The target is merozoite surface protein 1, labelled as coming from Streptococcus; the chain shown may be just one domain of it.

Target sequence: MSKASQQAAIRSQISAAQSKKEEYFKKAREVKKIYEELRTIKGEFVKQKNSLESNKNEHDDSWTGNLHSTKFVTPAEDLIENFDASIKAMNENIDKLLNKINEYENKAMEQDGVIGQLGILLNNISGWIEGLVN

Starting binder, 73 residues: SKSELEEIFEELREQVEKIAEGADQAEEFVEKIKKKVPDKDDKGKLAVDAIMTSLKVIKKALKKLEKALKELD

The two are predicted to dock like this:
Amino acid sequence: MSKASQQAAIRSQISAAQSKKEEYFKKAREVKKIYEELRTIKGEFVKQKNSLESNKNEHDDSWTGNLHSTKFVTPAEDLIENFDASIKAMNENIDKLLNKINEYENKAMEQDGVIGQLGILLNNISGWIEGLVN
Amino acid sequence: SKSELEEIFEELREQVEKIAEGADQAEEFVEKIKKKVPDKDDKGKLAVDAIMTSLKVIKKALKKLEKALKELD
């Protein structure tokens, strides 16, 4: 392969690596959007759970005996358990999404290493040709 | 076959459906409680209203997430 053909192949590889880098960053941004929405929803669930737990204590004066325990406390405890399960599942998915964001960002940055090495090779070929002429 | 990211989004779509059902159940429960709060229990009324407001915010946020997940298709 001629030196001119080698240079053209290297420039093509740099262009491909640049496109790959942009593709990985695009995927990271898409995942980050979903990650941020899920964190917001989890925050609202935590707030609602805390409000329900506070309610159990604040209703005691007005709601005593069987009406309070049977009609409010037991169903409220069931709802709190449902919120806890939802929060746990959301946390698991938040962690998975964050790991995926980091993975895509790392893959994008790896392309900078590829681009740098190809650029060094391209420069060395150019300098080698210059040295032969001189 | 499905990529790892597609599996995460599919699991998340299923989870969003379950969360939406939970929010609907919670809203139905709070409506029943609202009818039973004594008229003079200001703390009880404020607590029920705060929970209802939070559930409406949650349902709105879930619709935004559903839309975002559909746009990935």

Everything below, the structures as much as the verdicts on binding, comes out of computation; nobody has measured affinity for any of these designs.

Variant 1 is S54G, and the change is expected to help, so it is carried forward as the template. Position 54 is in the binder's second helix. Ser54 packs on the target's Gln48, while Gly54 only just reaches it. The binder's Lys64, further along the same helix, gains packing on the target's Glu37. Glycine has no side chain, so a plausible reading is that the serine's small polar group was contributing little here and that a slimmer residue suits the spot.

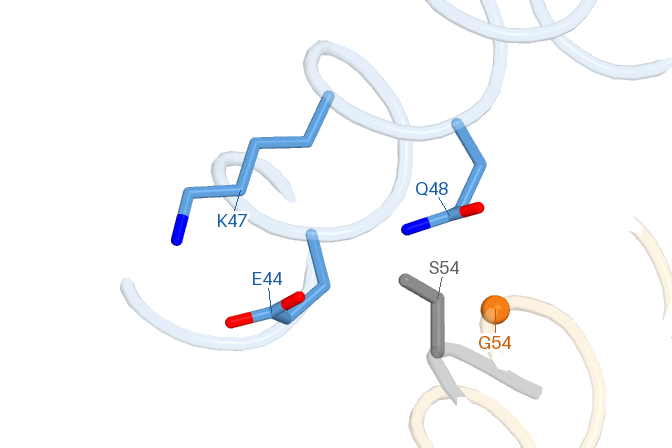
Close-up of S54G, with the old side chain in gray, the new one in orange and the target's Glu44, Lys47 and Gln48 in blue. Only one of the repeated predictions is pictured each time, with dashes for its possible hydrogen bonds; only those that persist from model to model count as bonds in the text.

Variant 2 combines Q15E/G22L, both in the binder's first helix. The pair is expected to help, and the template now includes both. Gln15 sits at the edge of contact with the target's Ala89 and Asn93; Glu15 instead hydrogen-bonds to the target's Ser86. Gly22 has no steady partner, whereas Leu22 packs on the target's Phe45, Asn82 and Phe83. The leucine probably matters because it offers a greasy side chain to two target phenylalanines, but the two changes arrive together, so neither can be given the credit.

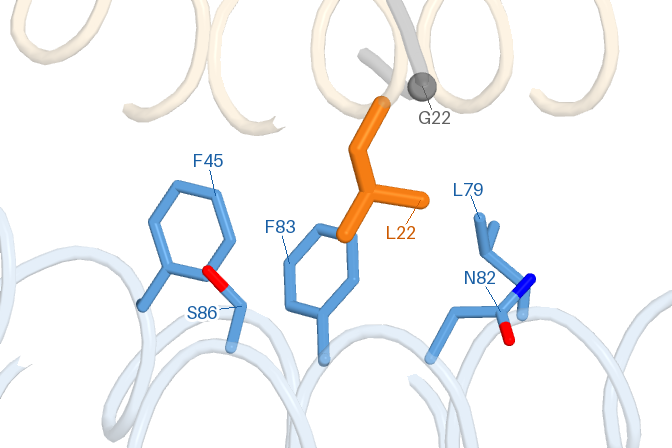
Close-up of G22L, with the target's Phe45, Leu79, Asn82, Phe83 and Ser86.

Variant 3 is F29Q, towards the end of the binder's first helix. It is expected to hurt badly, and the template stays as it was. Phe29 packs on the target's Pro75, Ala76 and Leu79. Gln29 keeps only a marginal touch on Leu79. Nothing else is changed, so the loss belongs to this position: a polar side chain most likely makes a poor substitute for an aromatic ring on a nonpolar patch.

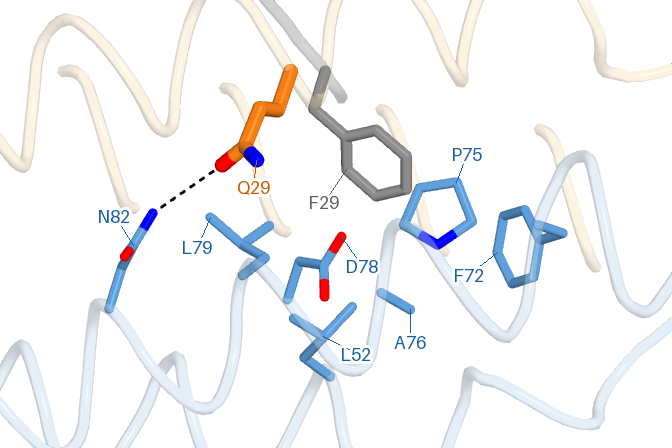
Close-up of F29Q, with the target's Leu52, Phe72, Pro75, Ala76, Asp78, Leu79 and Asn82.

Variant 4 joins I19R/K36L, again in the first helix. Little change in binding is predicted, and the template is kept. Ile19 packs on the target's Phe45 and Met90; Arg19 holds on to Phe45 but loses Met90. Lys36 lies against the target's Phe72, and Leu36 adds the target's Leu67. One position gives up a nonpolar contact and the other gains one, which may be why the total hardly moves, though the pair can't be separated.

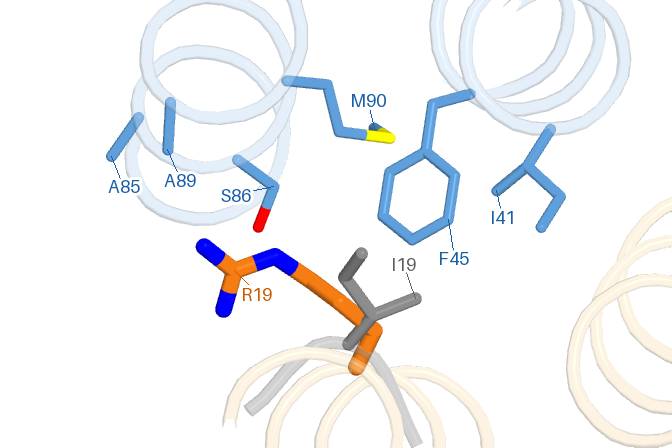
Close-up of I19R, with the target's Ile41, Phe45, Ala85, Ser86, Ala89 and Met90.

Variant 5 is E4D/F29Q, with one change near the start of the first helix and one near its end. It is expected to hurt, and the template doesn't change. Glu4 makes a salt bridge with the target's Lys100, although it also sits near the like-charged Glu103. Asp4 is one carbon shorter and only grazes Lys100. Gln29 has no steady contact at all where Phe29 packed on the target's Pro75, Ala76 and Leu79. The lost ring is a likely contributor, given that F29Q is harmful by itself; what E4D adds remains unknown.

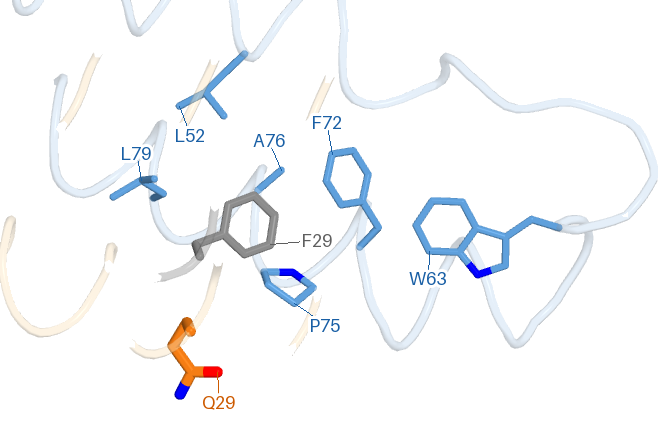
Close-up of F29Q, with the target's Leu52, Trp63, Phe72, Pro75, Ala76 and Leu79.

Variant 6 pairs E4W/I58M, one change in each helix. A large loss is predicted, so the template stands. Trp4 packs on the target's Lys100 but cannot form the salt bridge that Glu4 makes with it. Met58, in the second helix, keeps Ile58's packing on the target's Glu44 and Phe45 and adds Phe83. On contacts alone the methionine looks harmless, so the missing negative charge at position 4 is the more natural suspect. That is only an inference, because neither change is seen alone.

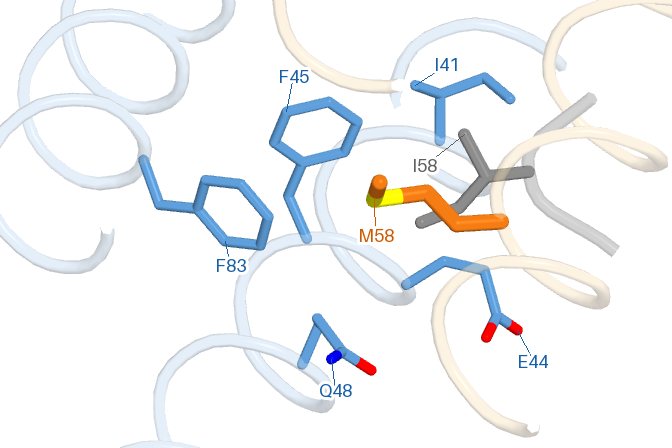
Close-up of I58M, with the target's Ile41, Glu44, Phe45, Gln48 and Phe83.

Variant 7 is L72F, next to the last residue of the binder. It is expected to make almost no difference, and the template is retained. Leu72 packs on the target's Glu30 and Ile34; Phe72 in the binder keeps Glu30 and drops Ile34. Both side chains are large and nonpolar, and this end of the helix seems to accept either.

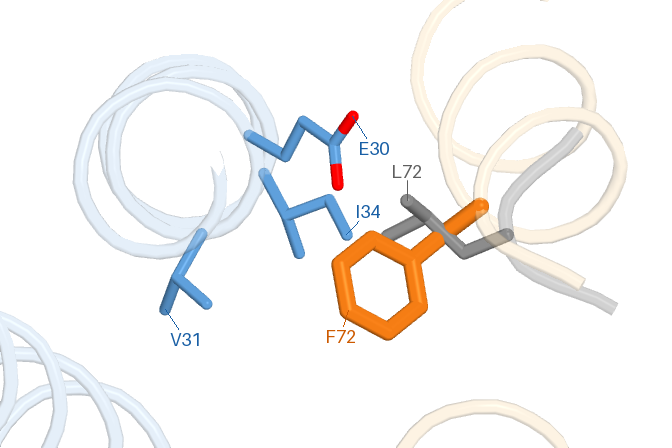
Close-up of L72F, with the target's Glu30, Val31 and Ile34.

Variant 8 brings in A26M/I58T. Together they are expected to help, and both go into the template. Ala26, in the first helix, packs on the target's Leu79 and Phe83. The longer Met26 stays on Phe83 and swaps Leu79 for the target's Leu52. In the second helix, Ile58 packs on the target's Glu44 and Phe45; Thr58 keeps Phe45 and hydrogen-bonds to the target's Gln48. The binder's Ile51 and Leu55 also come to pack on Gln48, and the backbone of Gly54 hydrogen-bonds to it. More reach at 26 and a polar partner for Gln48 are both reasonable explanations, and this pair doesn't say which counts.

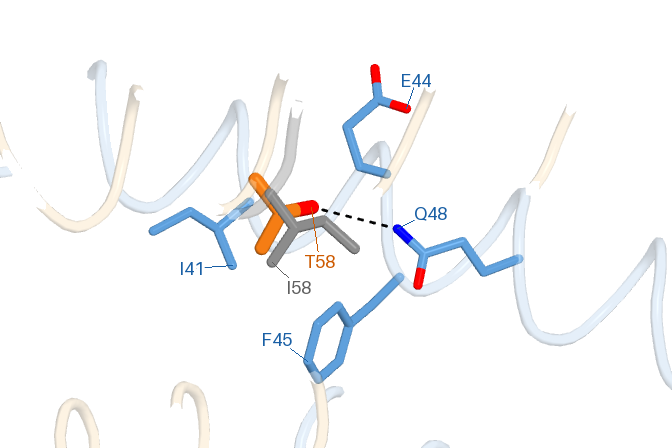
Close-up of I58T, with the target's Ile41, Glu44, Phe45 and Gln48.

Variant 9 is A47N/I51T, two changes one turn apart in the second helix. It is expected to hurt, and the template is left alone. Ala47 packs on the target's Trp63, and Ile51 packs on the target's Gln48, Ser51 and Trp63. Asn47 and Thr51 both hydrogen-bond to the target's Ser51 instead, and neither keeps Trp63. Two polar side chains have probably traded away nonpolar cover over the tryptophan, at a net predicted cost.

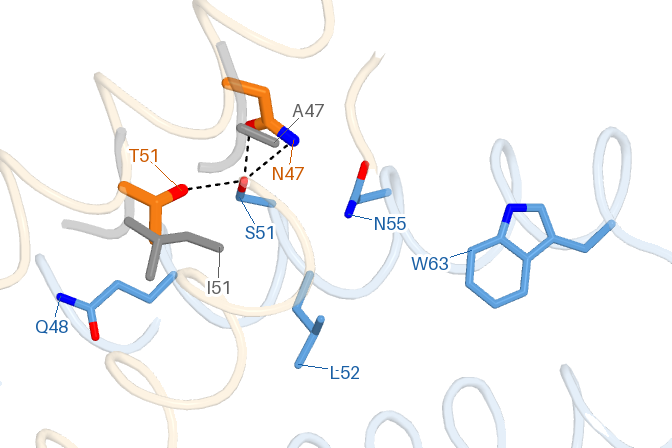
Close-up of I51T and A47N, with the target's Gln48, Ser51, Leu52, Asn55 and Trp63.

Variant 10 is F29Q/T58I, and it is expected to be much worse than the template, which is kept. In the current template Phe29 packs on five target residues: Leu52, Phe72, Pro75, Ala76 and Leu79. Gln29 keeps Leu79 and hydrogen-bonds to the target's Asn82. Ile58 packs on the target's Glu44, Phe45 and Gln48, giving up Thr58's hydrogen bond to Gln48. The binder also settles differently on the target, and its Ile8 loses the target's Lys96 and Leu97. A single new hydrogen bond apparently doesn't make up for the lost aromatic packing.

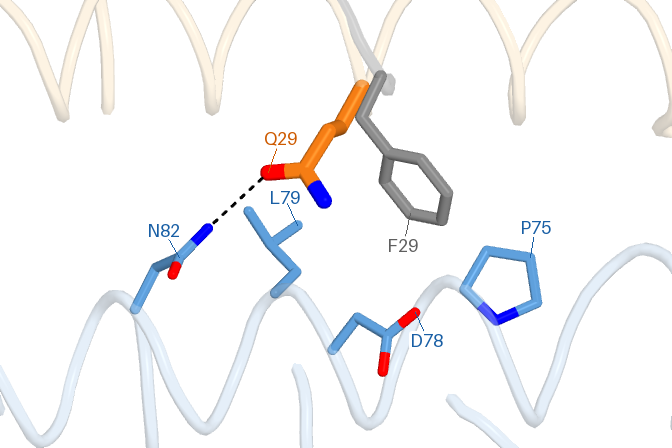
Close-up of F29Q, with the old binder laid onto the new pose and the target's Pro75, Asp78, Leu79 and Asn82.

Variant 11 is Q25V/D41Q, a first-helix change and one in the loop between the helices. Binding is predicted to suffer heavily, so the template remains. Gln25 lies at the fringe of the target's Leu79 and Asn82, and Val25 has no steady contact. Asp41 packs on the target's Ser62, while Gln41 just brushes the target's Asp60. These direct contacts are small, and they don't account for so large a drop.

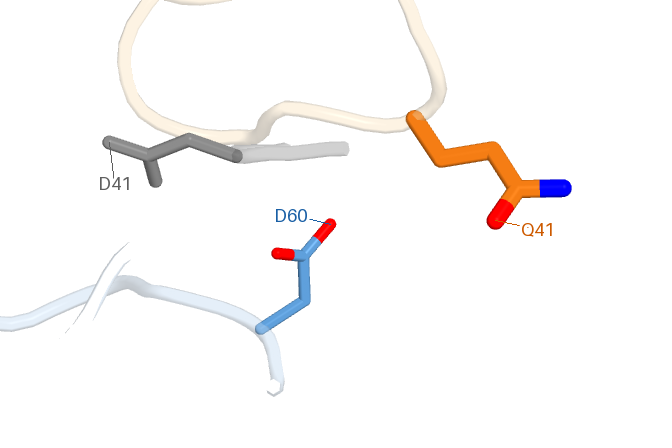
Close-up of D41Q, with the old binder laid onto the new pose and the target's Asp60.

Variant 12 is V37I/L69M, the first in the loop and the second in the second helix. The prediction is roughly level with the template, which is not replaced. Val37 only skims the target's Ser62, whereas Ile37 packs on the target's Trp63. Leu69 and Met69 both pack on the target's Ile34. Each change swaps one nonpolar side chain for another of similar character, which fits a flat result.

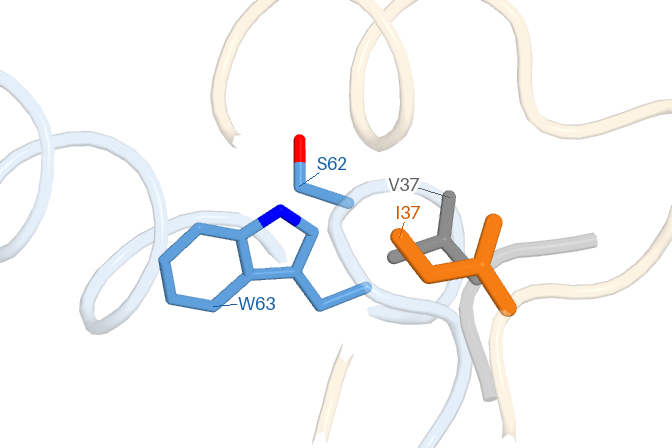
Close-up of V37I, with the target's Ser62 and Trp63.

Variant 13 is F29Q/D41Q. It is expected to hurt severely, and the template is unchanged. Gln29 again keeps the target's Leu79 and hydrogen-bonds to its Asn82, without the rest of Phe29's packing. Gln41 looks busy this time: it hydrogen-bonds to the target's Asp60, including its backbone, and to Ser62, and it packs on Trp63. The binder's placement shifts as well. Even that set of loop contacts doesn't rescue a design lacking the ring at 29.

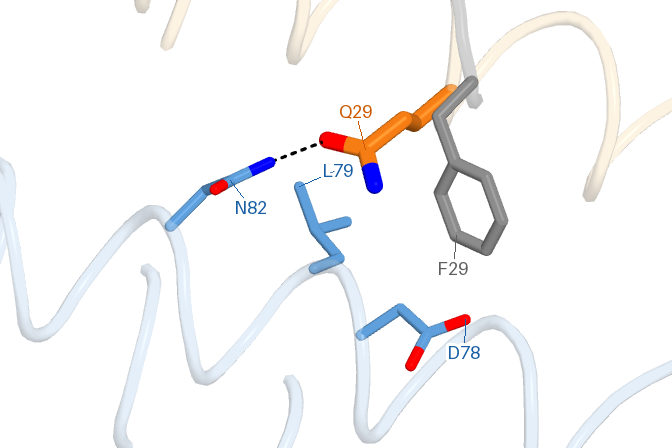
Close-up of F29Q, with the old binder laid onto the new pose and the target's Asp78, Leu79 and Asn82.

Variant 14 is Q25W/D41N. A steep loss is predicted, and the template holds. Trp25 finds no steady partner on the target, so its large aromatic side chain brings nothing visible to the interface. Asn41 hydrogen-bonds to the target's Ser62 and to the backbone of Asp60, and packs on Asp60 and Trp63, which is more than Asp41 manages. The contacts at 41 would suggest a gain, so they don't explain the result.

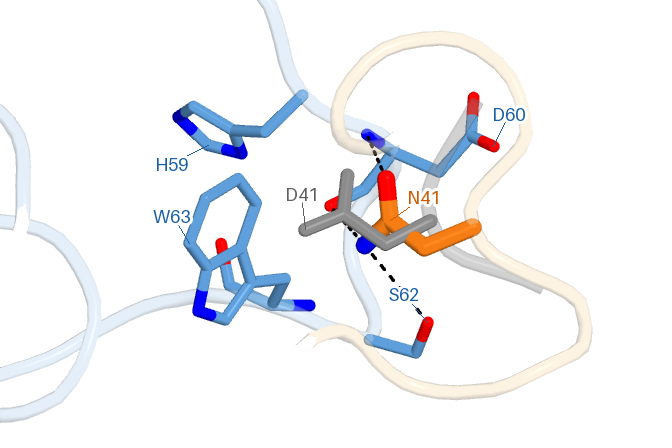
Close-up of D41N, with the old binder laid onto the new pose and the target's His59, Asp60, Ser62 and Trp63.

Variant 15 is G44L/T58I, both in the second helix. It is expected to perform about as well as the template, which stays in place. Gly44 sits at the margin of the target's Asn55, Ser62 and Trp63; Leu44 packs on Asn55 and Trp63. Ile58 regains the target's Glu44 and keeps Phe45, but loses the hydrogen bond to Gln48. Meanwhile the binder's Ala47 and Ile51 lose their packing on Trp63. Gains and losses may simply cancel, and a separate effect of either change can't be read from the pair.

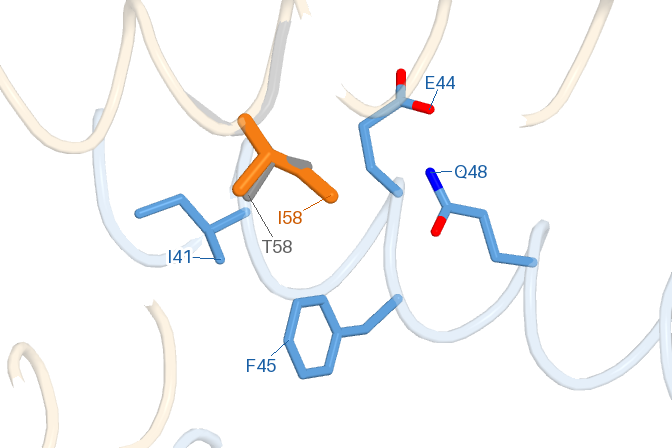
Close-up of T58I, with the target's Ile41, Glu44, Phe45 and Gln48.

Variant 16 is D41K/L65A, and much weaker binding is expected; the template is kept. Lys41 has no steady contact, where Asp41 packs on the target's Ser62. Ala65, in the second helix, still touches the target's Glu37 but no longer reaches Ile34, as Leu65 does. Cutting a large nonpolar side chain down to a methyl group plausibly costs packing, though the charge reversal at 41 could be just as responsible.

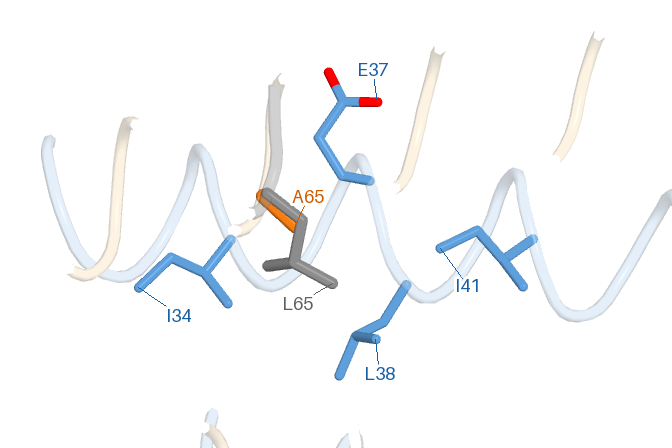
Close-up of L65A, with the target's Ile34, Glu37, Leu38 and Ile41.

Variant 17 is F29Q/L65V. It is expected to hurt a great deal, and the template survives. Gln29 has no steady contact, so all five of Phe29's target partners are gone. Val65 keeps the target's Glu37 and exchanges Ile34 for Ile41. With Val65 still well packed, the emptied site at 29 is the likelier source of trouble, as it is when F29Q stands alone.

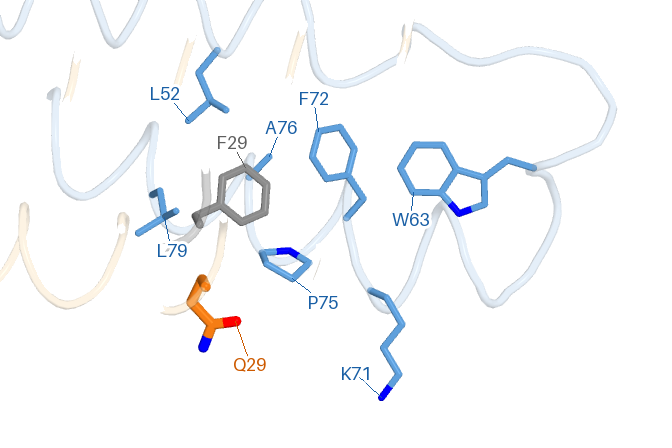
Close-up of F29Q, with the target's Leu52, Trp63, Lys71, Phe72, Pro75, Ala76 and Leu79.

Variant 18 is E15K/L22I, both in the first helix. The expected effect is strongly unfavorable, and the template is not updated. Glu15 hydrogen-bonds to the target's Ser86; Lys15 makes a salt bridge with the target's Glu92 but lies close to the like-charged Lys96. Leu22 packs on the target's Phe45, Asn82 and Phe83, and Ile22 retains only Asn82. Lost packing on the two phenylalanines and the repulsion near Lys96 could each contribute, and the pair doesn't separate them.

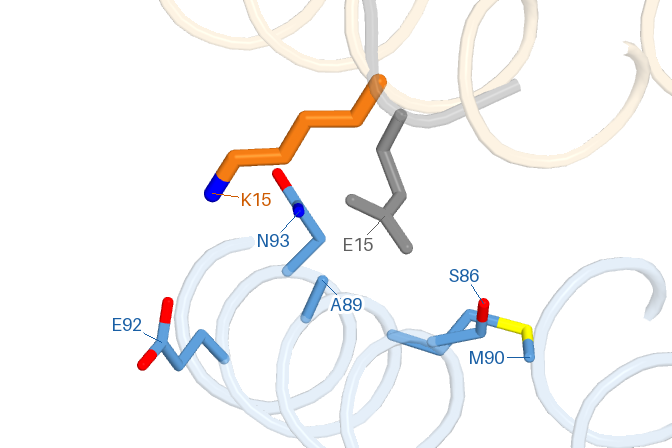
Close-up of E15K, with the target's Ser86, Ala89, Met90, Glu92 and Asn93.

Variant 19 is A47N by itself. It is expected to hurt badly, and the template is not replaced. Ala47 packs on the target's Trp63, whereas Asn47 barely meets the target's Ser51. The binder's Ile33 also loses Trp63. A bulkier, polar side chain seems ill suited to a place beside the tryptophan.

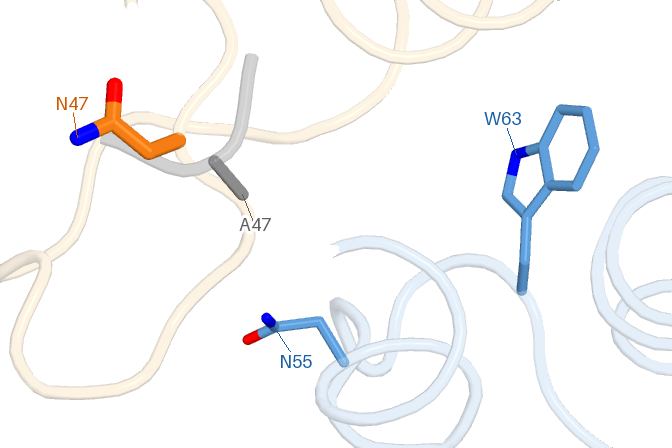
Close-up of A47N, with the target's Asn55 and Trp63.

The best design by these predictions is therefore the template from variant 8, which carries Q15E/G22L/A26M/S54G/I58T and is expected to bind far better than the starting binder.

Final binder: SKSELEEIFEELREEVEKIAELADQMEEFVEKIKKKVPDKDDKGKLAVDAIMTGLKVTKKALKKLEKALKELD

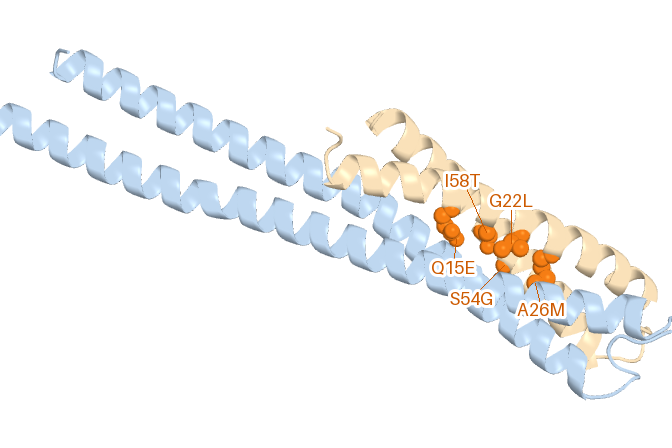
The whole final complex, with the target in pale blue, the binder in pale orange and the side chains that differ from the start as orange spheres.

What the predictions favor for this target is a mostly nonpolar two-helix face with a few well-placed charges. The clearest demand is at binder position 29, which wants an aromatic ring against the target's Leu52, Phe72, Pro75, Ala76 and Leu79. Glutamine there is unfavorable alone and in every combination tried, even when it hydrogen-bonds to Asn82. Position 47 is the other clear case: keep it small and nonpolar beside the target's Trp63, since asparagine is costly with or without I51T.

Other preferences are less certain because the changes came in pairs. Leucine at 22, against the target's Phe45 and Phe83, and glutamate at 15, near Ser86, are favored together. Methionine at 26 and threonine at 58 also arrive together, but isoleucine at 58 is roughly neutral when paired with G44L, so the threonine may not be essential. Glycine at 54 is favored on its own. Glutamate at 4, facing the target's Lys100, looks worth keeping, as does leucine at 65, near Ile34 and Glu37, though no variant isolates either one.

There is some freedom at 72, where leucine and phenylalanine are about equal, and the I19R/K36L and V37I/L69M pairs are close to neutral. Avoid putting polar groups in place of the nonpolar contacts at 29 and 47, and treat positions 25 and 41 with caution: every variant changing them is predicted to do much worse, always in combination, and for reasons the contacts leave open. Above all, a new hydrogen bond is not proof of a better design if it costs good nonpolar packing.